Our target is a co-chaperone DjlA N-terminal domain-containing protein from Bacteroidota.

Here is its sequence: MKHKIKSDSYSPINDKEAWIGILYACISSDGEIGKSEIESLSRMIANKSKFNGIEIPPLCKKITEAIKSIGSKGLVDACCPLIKAEDKPTLFSMAVEIVLSDGLLEMEEQKIIEYLAKTLAMDKVLVIKIIEVMLIRNKGNLILD

And here is the starting antibody Fv: VH: QVQLKQSDAELVKPGASVKISCKASGYWFQFHPYHWVKQKPEQGLDWIGYIAIVYGEIKYNEKFKDKVTLTADKSSSTASMHLNSLTSEDSAVYFCKRGGRKSFYWGQGTTLTVSS VL: DILMTQSHKFMSTSVGDRVSITCKASQDISDNLAWYQQKPGRSPKVLIYSATKRYTGVPDRFTGSGSGTDFTLTISNVQSEDLTDYFCQQYYSERYTFGVGTKLELK

Structure prediction before any mutation:
């Protein structure tokens, strides 16, 4: 097998890859990606026409290799420049939704969500509102009939 | 780093009121419920109630509903417990605890002594 | 309210022994059970959560088992610093309830 010298850099091809990279970084922040997290990511992506025609498994493979080299924060750094200003609140909302598995933000999830908000240069008042709404929607210890 | 810092020990007279505070740092205060727990010497722990700002919820153990008022102030990141009409039965260590299924952060405790 | 019963207030042991502390819930709480260690004058310190999961930084000699109504904390190779109080807590309900505790003493 030929070995190319692998740099510590990663560059998403387009904004579609950048969105998926950011969401992947957020679900991998606690050190492990479970089956349910991958299913949630896949379902979330499949519901958006923006991602029509994208083969998810090869893209996830590329992103998984990148995160091993540059970490979750490095992946956010590489992807955020490709996110349009008008899309930042939508992307952030999706990131918060996907990390809420049992309601409350755990410390690792909070760290990556804070980093994402800062890197996107989002308005702090809006960040708080988004988190509040998502917590209300997914109320941690309550299962609705 | 998550920290819950409680107010200092209190020595008060019967019939008085007291406020015990719990200041949070190292995370977004308003997104977590805060529970209060009473511990008397040689006795178990009694759950007092919780406050959750994000849900607009305050719930009390019926045992304490006429004794205790819970408040929270997000500008100071502080949850507080007000105890009224103090008697010697209120002498205990009081803990605040951040709620949630994966949350196990406790304050250091506040000793309340009600002395006649 | 969900009653949490620890059947022994005191247990005697020796350094190096294995000891098991039990906790019984008055109803099925699934795995919503935590075990705490509490030293005199200190706040509770979590050892086990979700009935069987060791909290970060807790030594391997602490293991939790059980689900539903019957739960066990096992301490293998007891150390002198382990001779203190242990209690369970259910968090199936937001109305937390606690076992009365078991004090582990030197034989």
């Amino acid at each position: 097998m030929k070995h190319k010298i692998k740099s510590d850099s990663y560059s998403p091809i387009n904004d579609k890859e950048a969105w998926i990279g950011i969401l992947y970084a957020c679900i991998s922040s606690d050190g492990e990606i479970g089956k349910s997290e991958i299913e949630s990511l896949s379902r979330m992506i499949a519901n958006k026409s923006k991602f029509n025609g994208i083969e998810i498994p090869p893209l996830c493979k590329k992103i998984t290799e990148a995160i091993k080299s540059i970490g979750s924060k490095g992946l956010v750094d590489a992807c955020c420049p490709l996110i349009k200003a008008e899309d930042k609140p939508t992307l952030f909302s999706m990131a918060v939704e996907i990390v809420l598995s049992d309601g409350l933000l755990e410390m690792e999830e909070q760290k990556i969500i804070e980093y994402l908000a800062k890197t996107l240069a989002m308005d702090k008042v809006l960040v708080i509102k988004i988190i509040e709404v998502m917590l209300i929607r997914n109320k941690g210890n309550l299962i609705l009939d | 780093q998550v920290q819950l810092k409680q107010s200092d020990a209190e020595l008060v007279k019967p019939g008085a009121s007291v406020k015990i505070s719990c200041k949070a740092s190292g995370y977004w205060f308003q997104f977590h419920p805060y529970h209060w727990v009473k511990q008397k010497p040689e006795q178990g722990l009694d759950w007092i109630g919780y406050i959750a700002i994000v849900y607009g919820e305050i719930k009390y153990n019926e045992k304490f509903k006429d004794k205790v008022t819970l408040t929270a102030d997000k500008s100071s990141s502080t949850a507080s417990m007000h105890l009224n009409s103090l008697t010697s039965e209120d002498s205990a260590v009081y803990f605040c605890k951040r709620g949630g299924r994966k949350s196990f952060y406790w304050g250091q405790g506040t000793t309340l002594t009600v002395s006649s | 309210d969900i009653l949490m019963t620890q059947s022994h207030k005191f247990m005697s042991t020796s350094v190096g022994d294995r000891v098991s502390i039990t906790c019984k819930a008055s109803q099925d709480i699934s795995d919503n059970l935590a075990w705490y260690q509490q030293k005199p004058g200190r706040s509770p310190k979590v050892l086990i959560y979700s009935a069987t999961k060791r909290y970060t930084g807790v030594p391997d000699r602490f293991t939790g088992s059980g689900s539903g109504t019957d739960f066990t904390l096992t301490i293998s190779n007891v150390q002198s610093e382990d001779l203190t109080d242990y209690f369970c807590q259910q968090y199936y309900s937001e109305r937390y309830t606690f076992g009365v505790g078991t004090k582990l003493e030197l034989k």

All the structures and binding effects we discuss are computed, not measured.

We begin with H:Y55H, where H: and L: mark the binder's heavy and light chains, unprefixed residues are the target's, and each chain is numbered sequentially. H:Tyr55, in CDR-H2, rests against Leu135, Ile136 and Lys139. As for this substitution, predicted binding suffers. Histidine hydrogen-bonds to the Leu135 backbone and touches Lys139 and Leu142, but leaves Ile136. Among other shifts, H:Trp28 loses Leu105. Perhaps the new contacts don't repay the lost packing here.

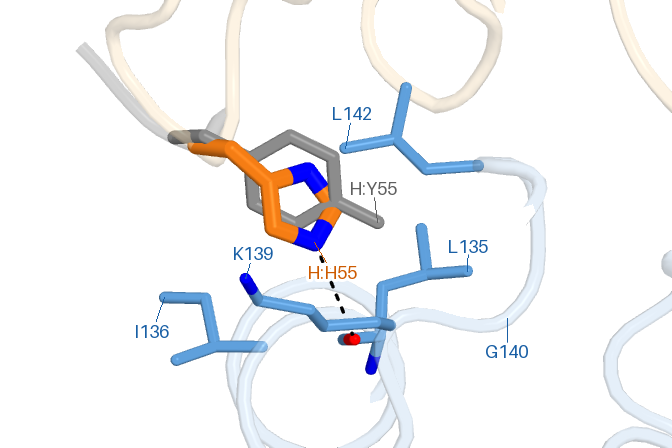
H:Y55H, with the old side chain gray, the new one orange, and target residues including Leu135, Ile136 and Lys139 blue. Throughout, dashed lines are the polar contacts of just the one model drawn; the text counts only contacts that most of the models share.

Back at the starting design, take H:P33V/V54N/E57D. H:Pro33 in CDR-H1 touches Leu104; in CDR-H2, H:Val54 meets Glu132 and Leu135, and H:Glu57 forms a salt bridge with Lys139. With these substitutions, the binder is expected to bind far less tightly. No reliable pose emerges. A shorter acid might miss the lysine, but we can't separate the three effects.

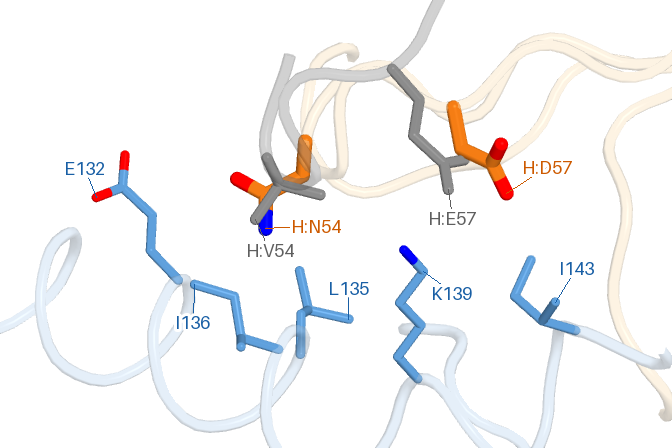
H:V54N/E57D beside Glu132, Leu135 and Lys139.

Now H:Y55T, replacing the ring that lies on Leu135, Ile136 and Lys139. What this does, basically, is reduce predicted binding. The variant's placement is uncertain, though threonine may simply be too short to cover that stretch of helix.

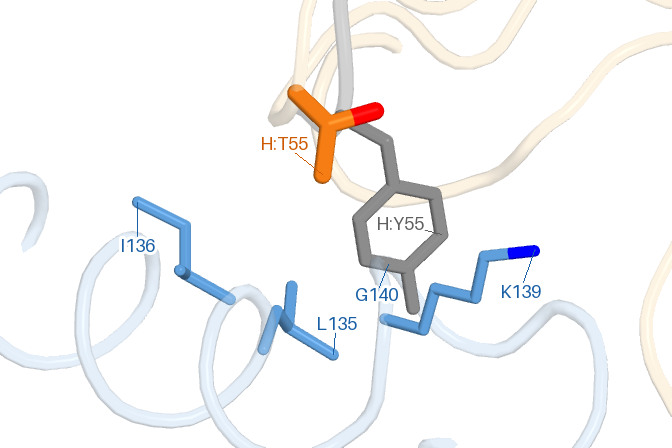
H:Y55T beside Leu135, Ile136 and Lys139.

Next comes H:P33D/Y55I/K102Y, changing the proline on Leu104, that same tyrosine, and H:Lys102 in CDR-H3, which leans on Glu106. The predicted outcome: a large loss of affinity. We have no trustworthy contacts to inspect. Putting a charge beside the greasy Leu104 is one possible cost among several.

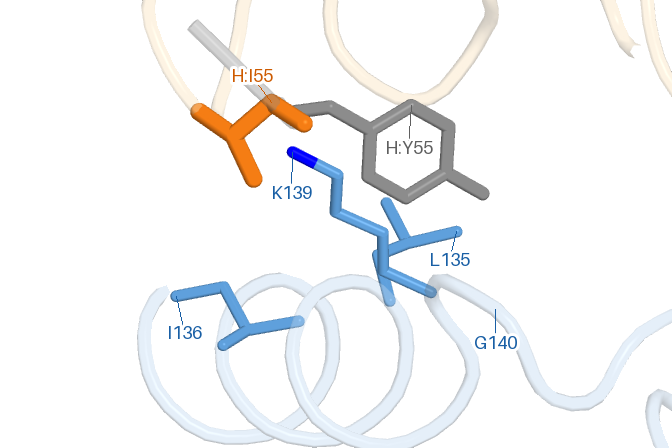
H:Y55I with Leu135, Ile136 and Lys139.

Consider H:Y34H/I58T/S103D, one substitution in each heavy-chain CDR. None of the old residues touches the target consistently. Once these are made, the binder is predicted to grip more tightly than the best design so far, and we carry all three forward.

Only H:Asp103 makes steady contact, forming backbone-mediated hydrogen bonds with Glu106 and Met107. Elsewhere, H:Arg101 gains a backbone hydrogen bond to Glu106, H:Tyr105 reaches Met107, and H:Trp28 reaches Ile128. This network plausibly outweighs the repulsion between the aspartate and Glu106, although the other two substitutions may help indirectly.

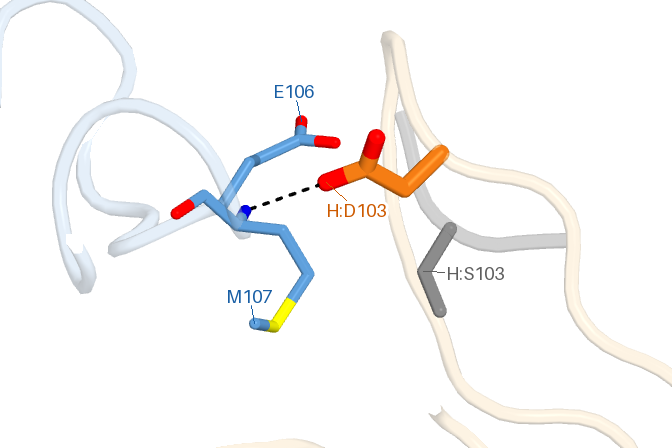
H:S103D beside Glu106 and Met107.

From there, we try H:Y55W/K102S. H:Tyr55 now touches Lys139, while H:Lys102 forms salt bridges with Asp30 and Glu109 and a backbone hydrogen bond with Glu106. Regarding this pair, the modelled binder holds the target far more loosely. Its pose is unresolved. Removing a positive charge from an acidic patch could hurt, as could tryptophan's bulk.

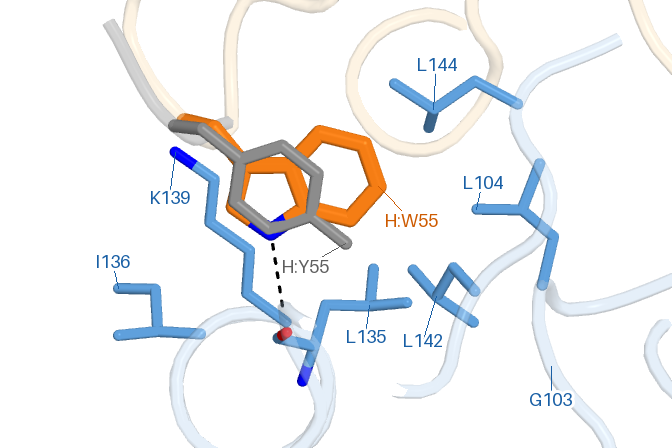
H:Y55W among Leu104, Leu135, Lys139 and Leu142.

What about H:F31D/D103S/Y105K? H:Phe31, in CDR-H1, nestles among Ile128, Ile131, Glu132 and Leu135. H:Asp103 bonds to Glu106 and Met107, and H:Tyr105 touches Met107. When it comes to this variant, computed binding suffers badly, and no dependable pose remains. Burying aspartate in a largely hydrophobic patch, next to a glutamate, is probably costly, but the CDR-H3 substitutions may contribute too.

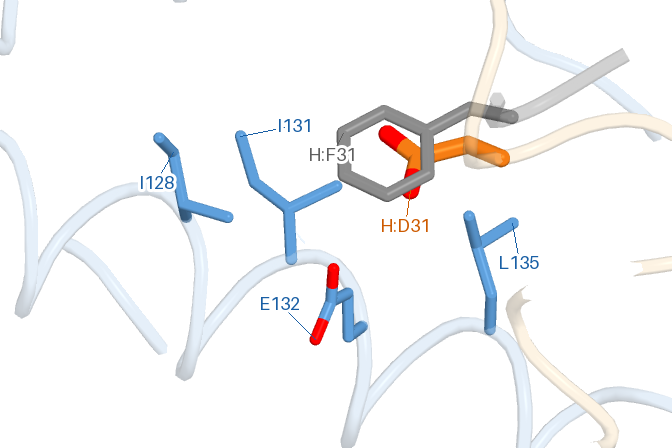
H:F31D among Ile128, Ile131, Glu132 and Leu135.

H:F31Y/Y55T/Y105T changes three aromatics, which touch the Ile131 patch, Lys139 and Met107 respectively. With this set, we expect much weaker binding. The complex can't be modelled with confidence. The threonines offer less packing surface, and tyrosine's hydroxyl may be awkward to bury.

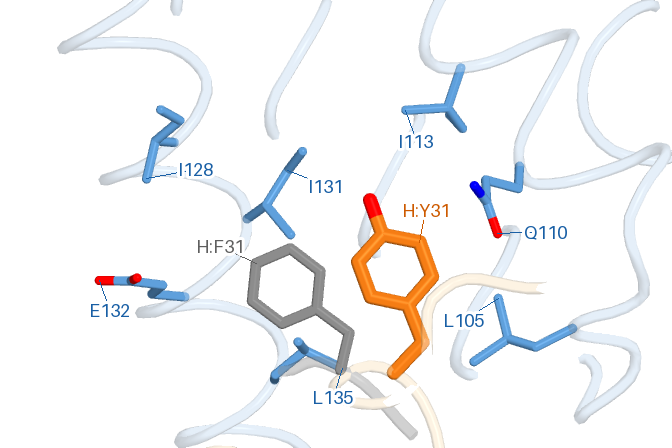
H:F31Y among Leu105, Ile128, Ile131 and Leu135.

Let's turn to CDR-H3 with H:G100V/R101N/K102Q. H:Gly100 grazes Leu104 and Glu106, H:Arg101 lies against Asp102 and Leu104, and H:Lys102 pairs with Asp30 and Glu109. Both basic residues also make backbone hydrogen bonds with Glu106. What this does, in the prediction, is sharply reduce binding. Without a clear pose, we can only suspect the lost positive charges, or a loop shape that needs glycine's flexibility.

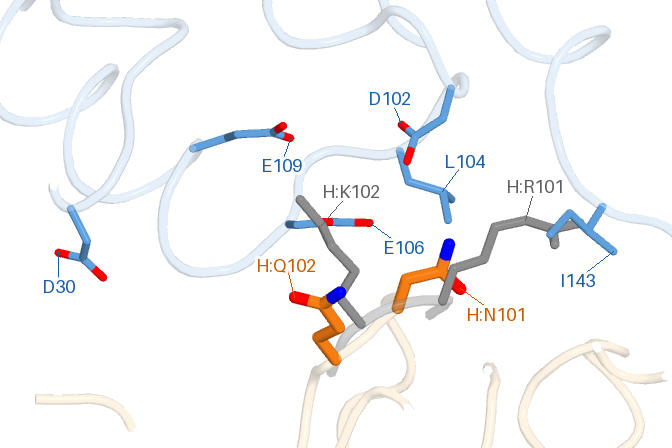
H:R101N/K102Q with target residues Asp30, Asp102, Glu106 and Glu109.

Now we put H:Y55H into the best design so far, where the tyrosine rests on Lys139. The predicted result is a loss of affinity. Histidine keeps Lys139 and adds a hydrogen bond to the Leu135 backbone, so the contacts don't explain the drop.

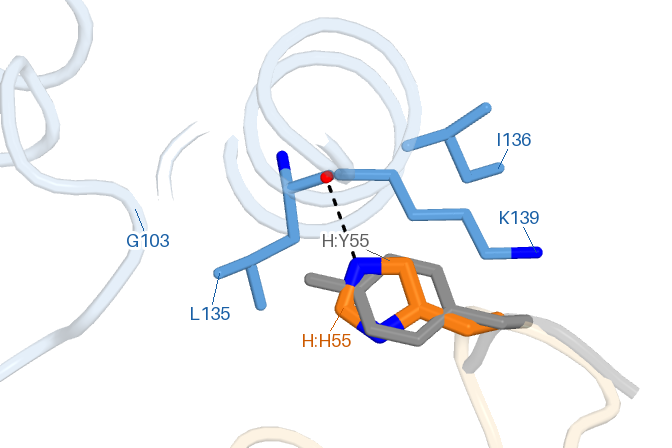
H:Y55H beside Gly103, Leu135, Ile136 and Lys139.

H:D103N neutralizes the aspartate that bonds to Glu106 and Met107 while sitting near Glu106's negative charge. Once it is made, the binder is expected to grip more loosely. Asparagine hydrogen-bonds to Glu106 but loses the packing there and the bond to Met107's backbone. Those interactions apparently matter more than relief from like charges.

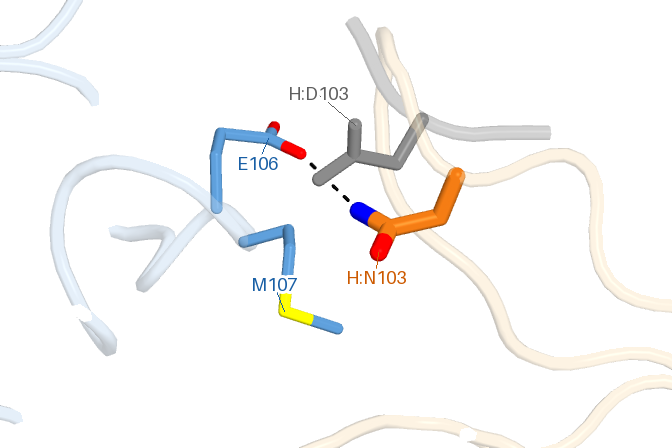
H:D103N beside Glu106 and Met107.

Take H:F31Y/G100N/D103G, which alters the phenylalanine on the Ile131 patch, the glycine skimming Leu104 and Glu106, and that same aspartate. As regards this combination, predicted binding is far looser. There is no convincing pose to read. Losing the aspartate's interactions would fit the asparagine result, though any of the three could contribute.

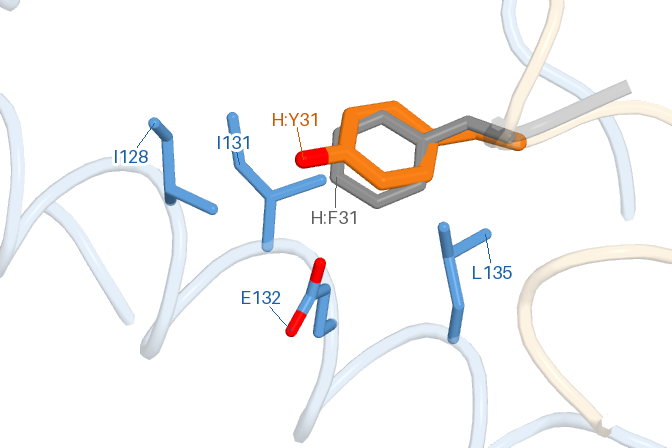
H:F31Y with Ile128, Ile131, Glu132 and Leu135.

Next is H:G26V/W28N/R101I. In CDR-H1, H:Gly26 brushes Met107 and Gln110, while H:Trp28 spreads across Leu105, Gln110, Ile113, Glu114, Ile128 and Ile131. H:Arg101 meets Asp102, Leu104 and Glu106. For this variant, modelled binding suffers greatly, and the binder's position is uncertain. Small, polar asparagine seems unlikely to replace tryptophan's broad ring, but its effect isn't isolated.

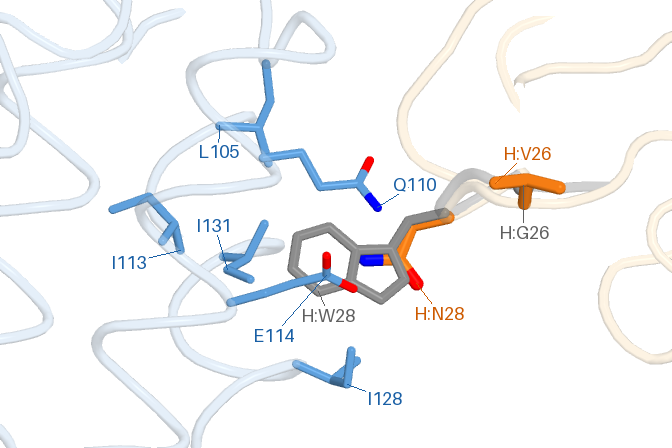
H:G26V/W28N laid onto the earlier design's pose, with Leu105, Gln110, Ile113 and Ile131.

Now H:A52W, at a CDR-H2 alanine with no lasting target contact. With this substitution, the binder is expected to bind more tightly, so we keep it. Tryptophan reaches Leu104, Leu142 and Leu144, probably covering hydrophobic surface that alanine leaves open. H:Phe31 and H:His32 also pick up Leu105, and H:Tyr55 bonds to the Leu135 backbone, although H:Lys102 loses its bridge to Asp30.

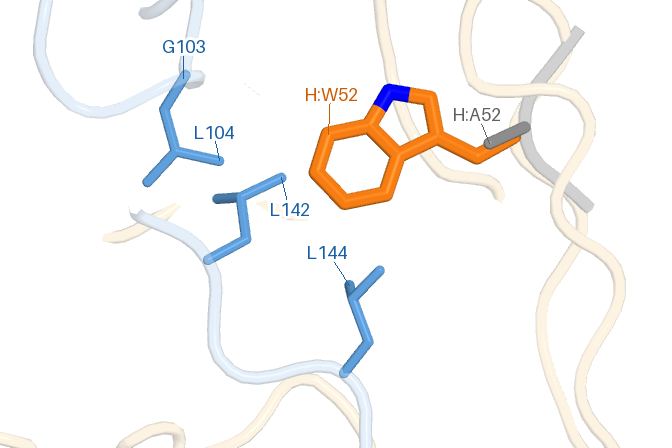
H:A52W among Leu104, Leu142 and Leu144.

On that background, consider H:Y55H/L:D31N. H:Tyr55 now hydrogen-bonds to the backbones of Gly103 and Leu135 and contacts Leu135, Ile136, Lys139 and Leu142. L:Asp31, in CDR-L1, has no regular target partner. What the pair does is boost predicted binding, and both stay.

Histidine retains only Lys139, L:Asn31 makes no steady contact, and H:Glu57 loses Leu144, so the contacts leave this gain unexplained. Histidine alone fares worse in earlier backgrounds; the difference might lie in the light-chain substitution or the presence of H:Trp52.

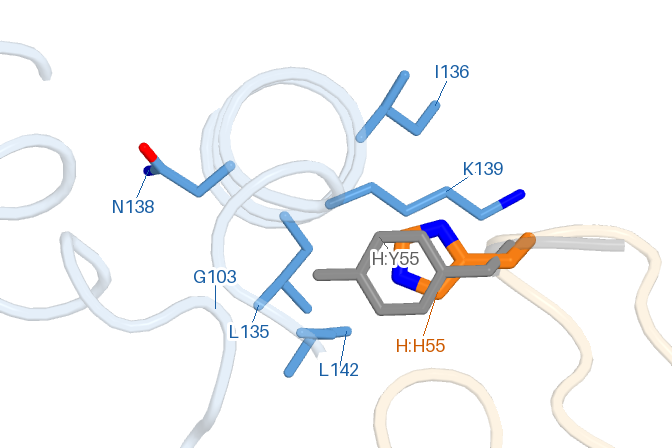
H:Y55H with Gly103, Leu135, Lys139 and Leu142.

H:F31L swaps one hydrophobic residue for another, where the ring touches Leu105, Ile128, Ile131, Glu132 and Leu135. The predicted outcome: a steep loss of affinity. Leucine keeps all those partners except Ile128. Further away, H:Trp52 loses Leu144, and H:Asp103 loses its packing and backbone hydrogen bond with Glu106. The ring may therefore help seat the whole interface.

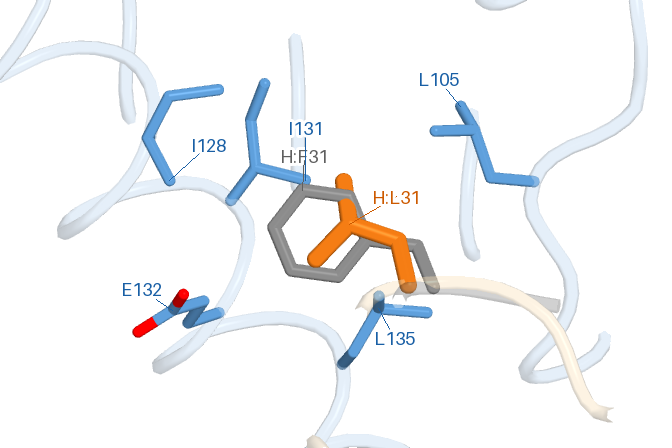
H:F31L among Leu105, Ile128, Ile131 and Leu135.

So our best design overall carries H:Y34H/A52W/Y55H/I58T/S103D and L:D31N. It has a confidently modelled interface and is predicted to bind far better than the start.

Here is its sequence: VH: QVQLKQSDAELVKPGASVKISCKASGYWFQFHPHHWVKQKPEQGLDWIGYIWIVHGETKYNEKFKDKVTLTADKSSSTASMHLNSLTSEDSAVYFCKRGGRKDFYWGQGTTLTVSS VL: DILMTQSHKFMSTSVGDRVSITCKASQDISNNLAWYQQKPGRSPKVLIYSATKRYTGVPDRFTGSGSGTDFTLTISNVQSEDLTDYFCQQYYSERYTFGVGTKLELK

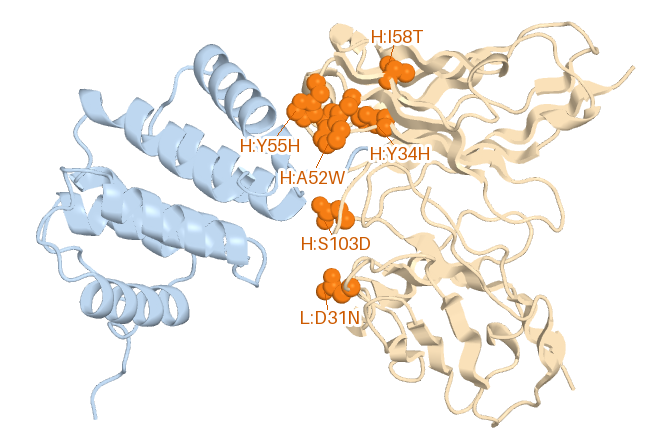
The final complex, with the target pale blue, the binder pale orange, and side chains that differ from the start as orange spheres.

What, then, does this target want? The predictions favor large aromatics on its hydrophobic surfaces: H:Trp28 and H:Phe31 around Leu105, Ile128 and Ile131, and H:Trp52 against Leu104, Leu142 and Leu144. Single substitutions support H:Phe31 and H:Trp52 directly.

Around Glu106, they favor backbone hydrogen bonding through H:Arg101 and H:Asp103, with aspartate preferred to asparagine despite its charge. The final model also pairs opposite charges: H:Lys102 with Glu109, H:Glu57 with Lys139, and L:Lys53 with Glu32. CDR-L3 covers Ile143 through Asp145, though no variant probes those contacts. Beside Lys139, the choice between H:Tyr55 and H:His55 seems to depend on the accompanying substitutions.

The predictions argue against shrinking H:Phe31 to leucine or H:Tyr55 to threonine. More tentatively, since those substitutions come in groups, they discourage putting polar groups on the hydrophobic patches or stripping positive charge from CDR-H3.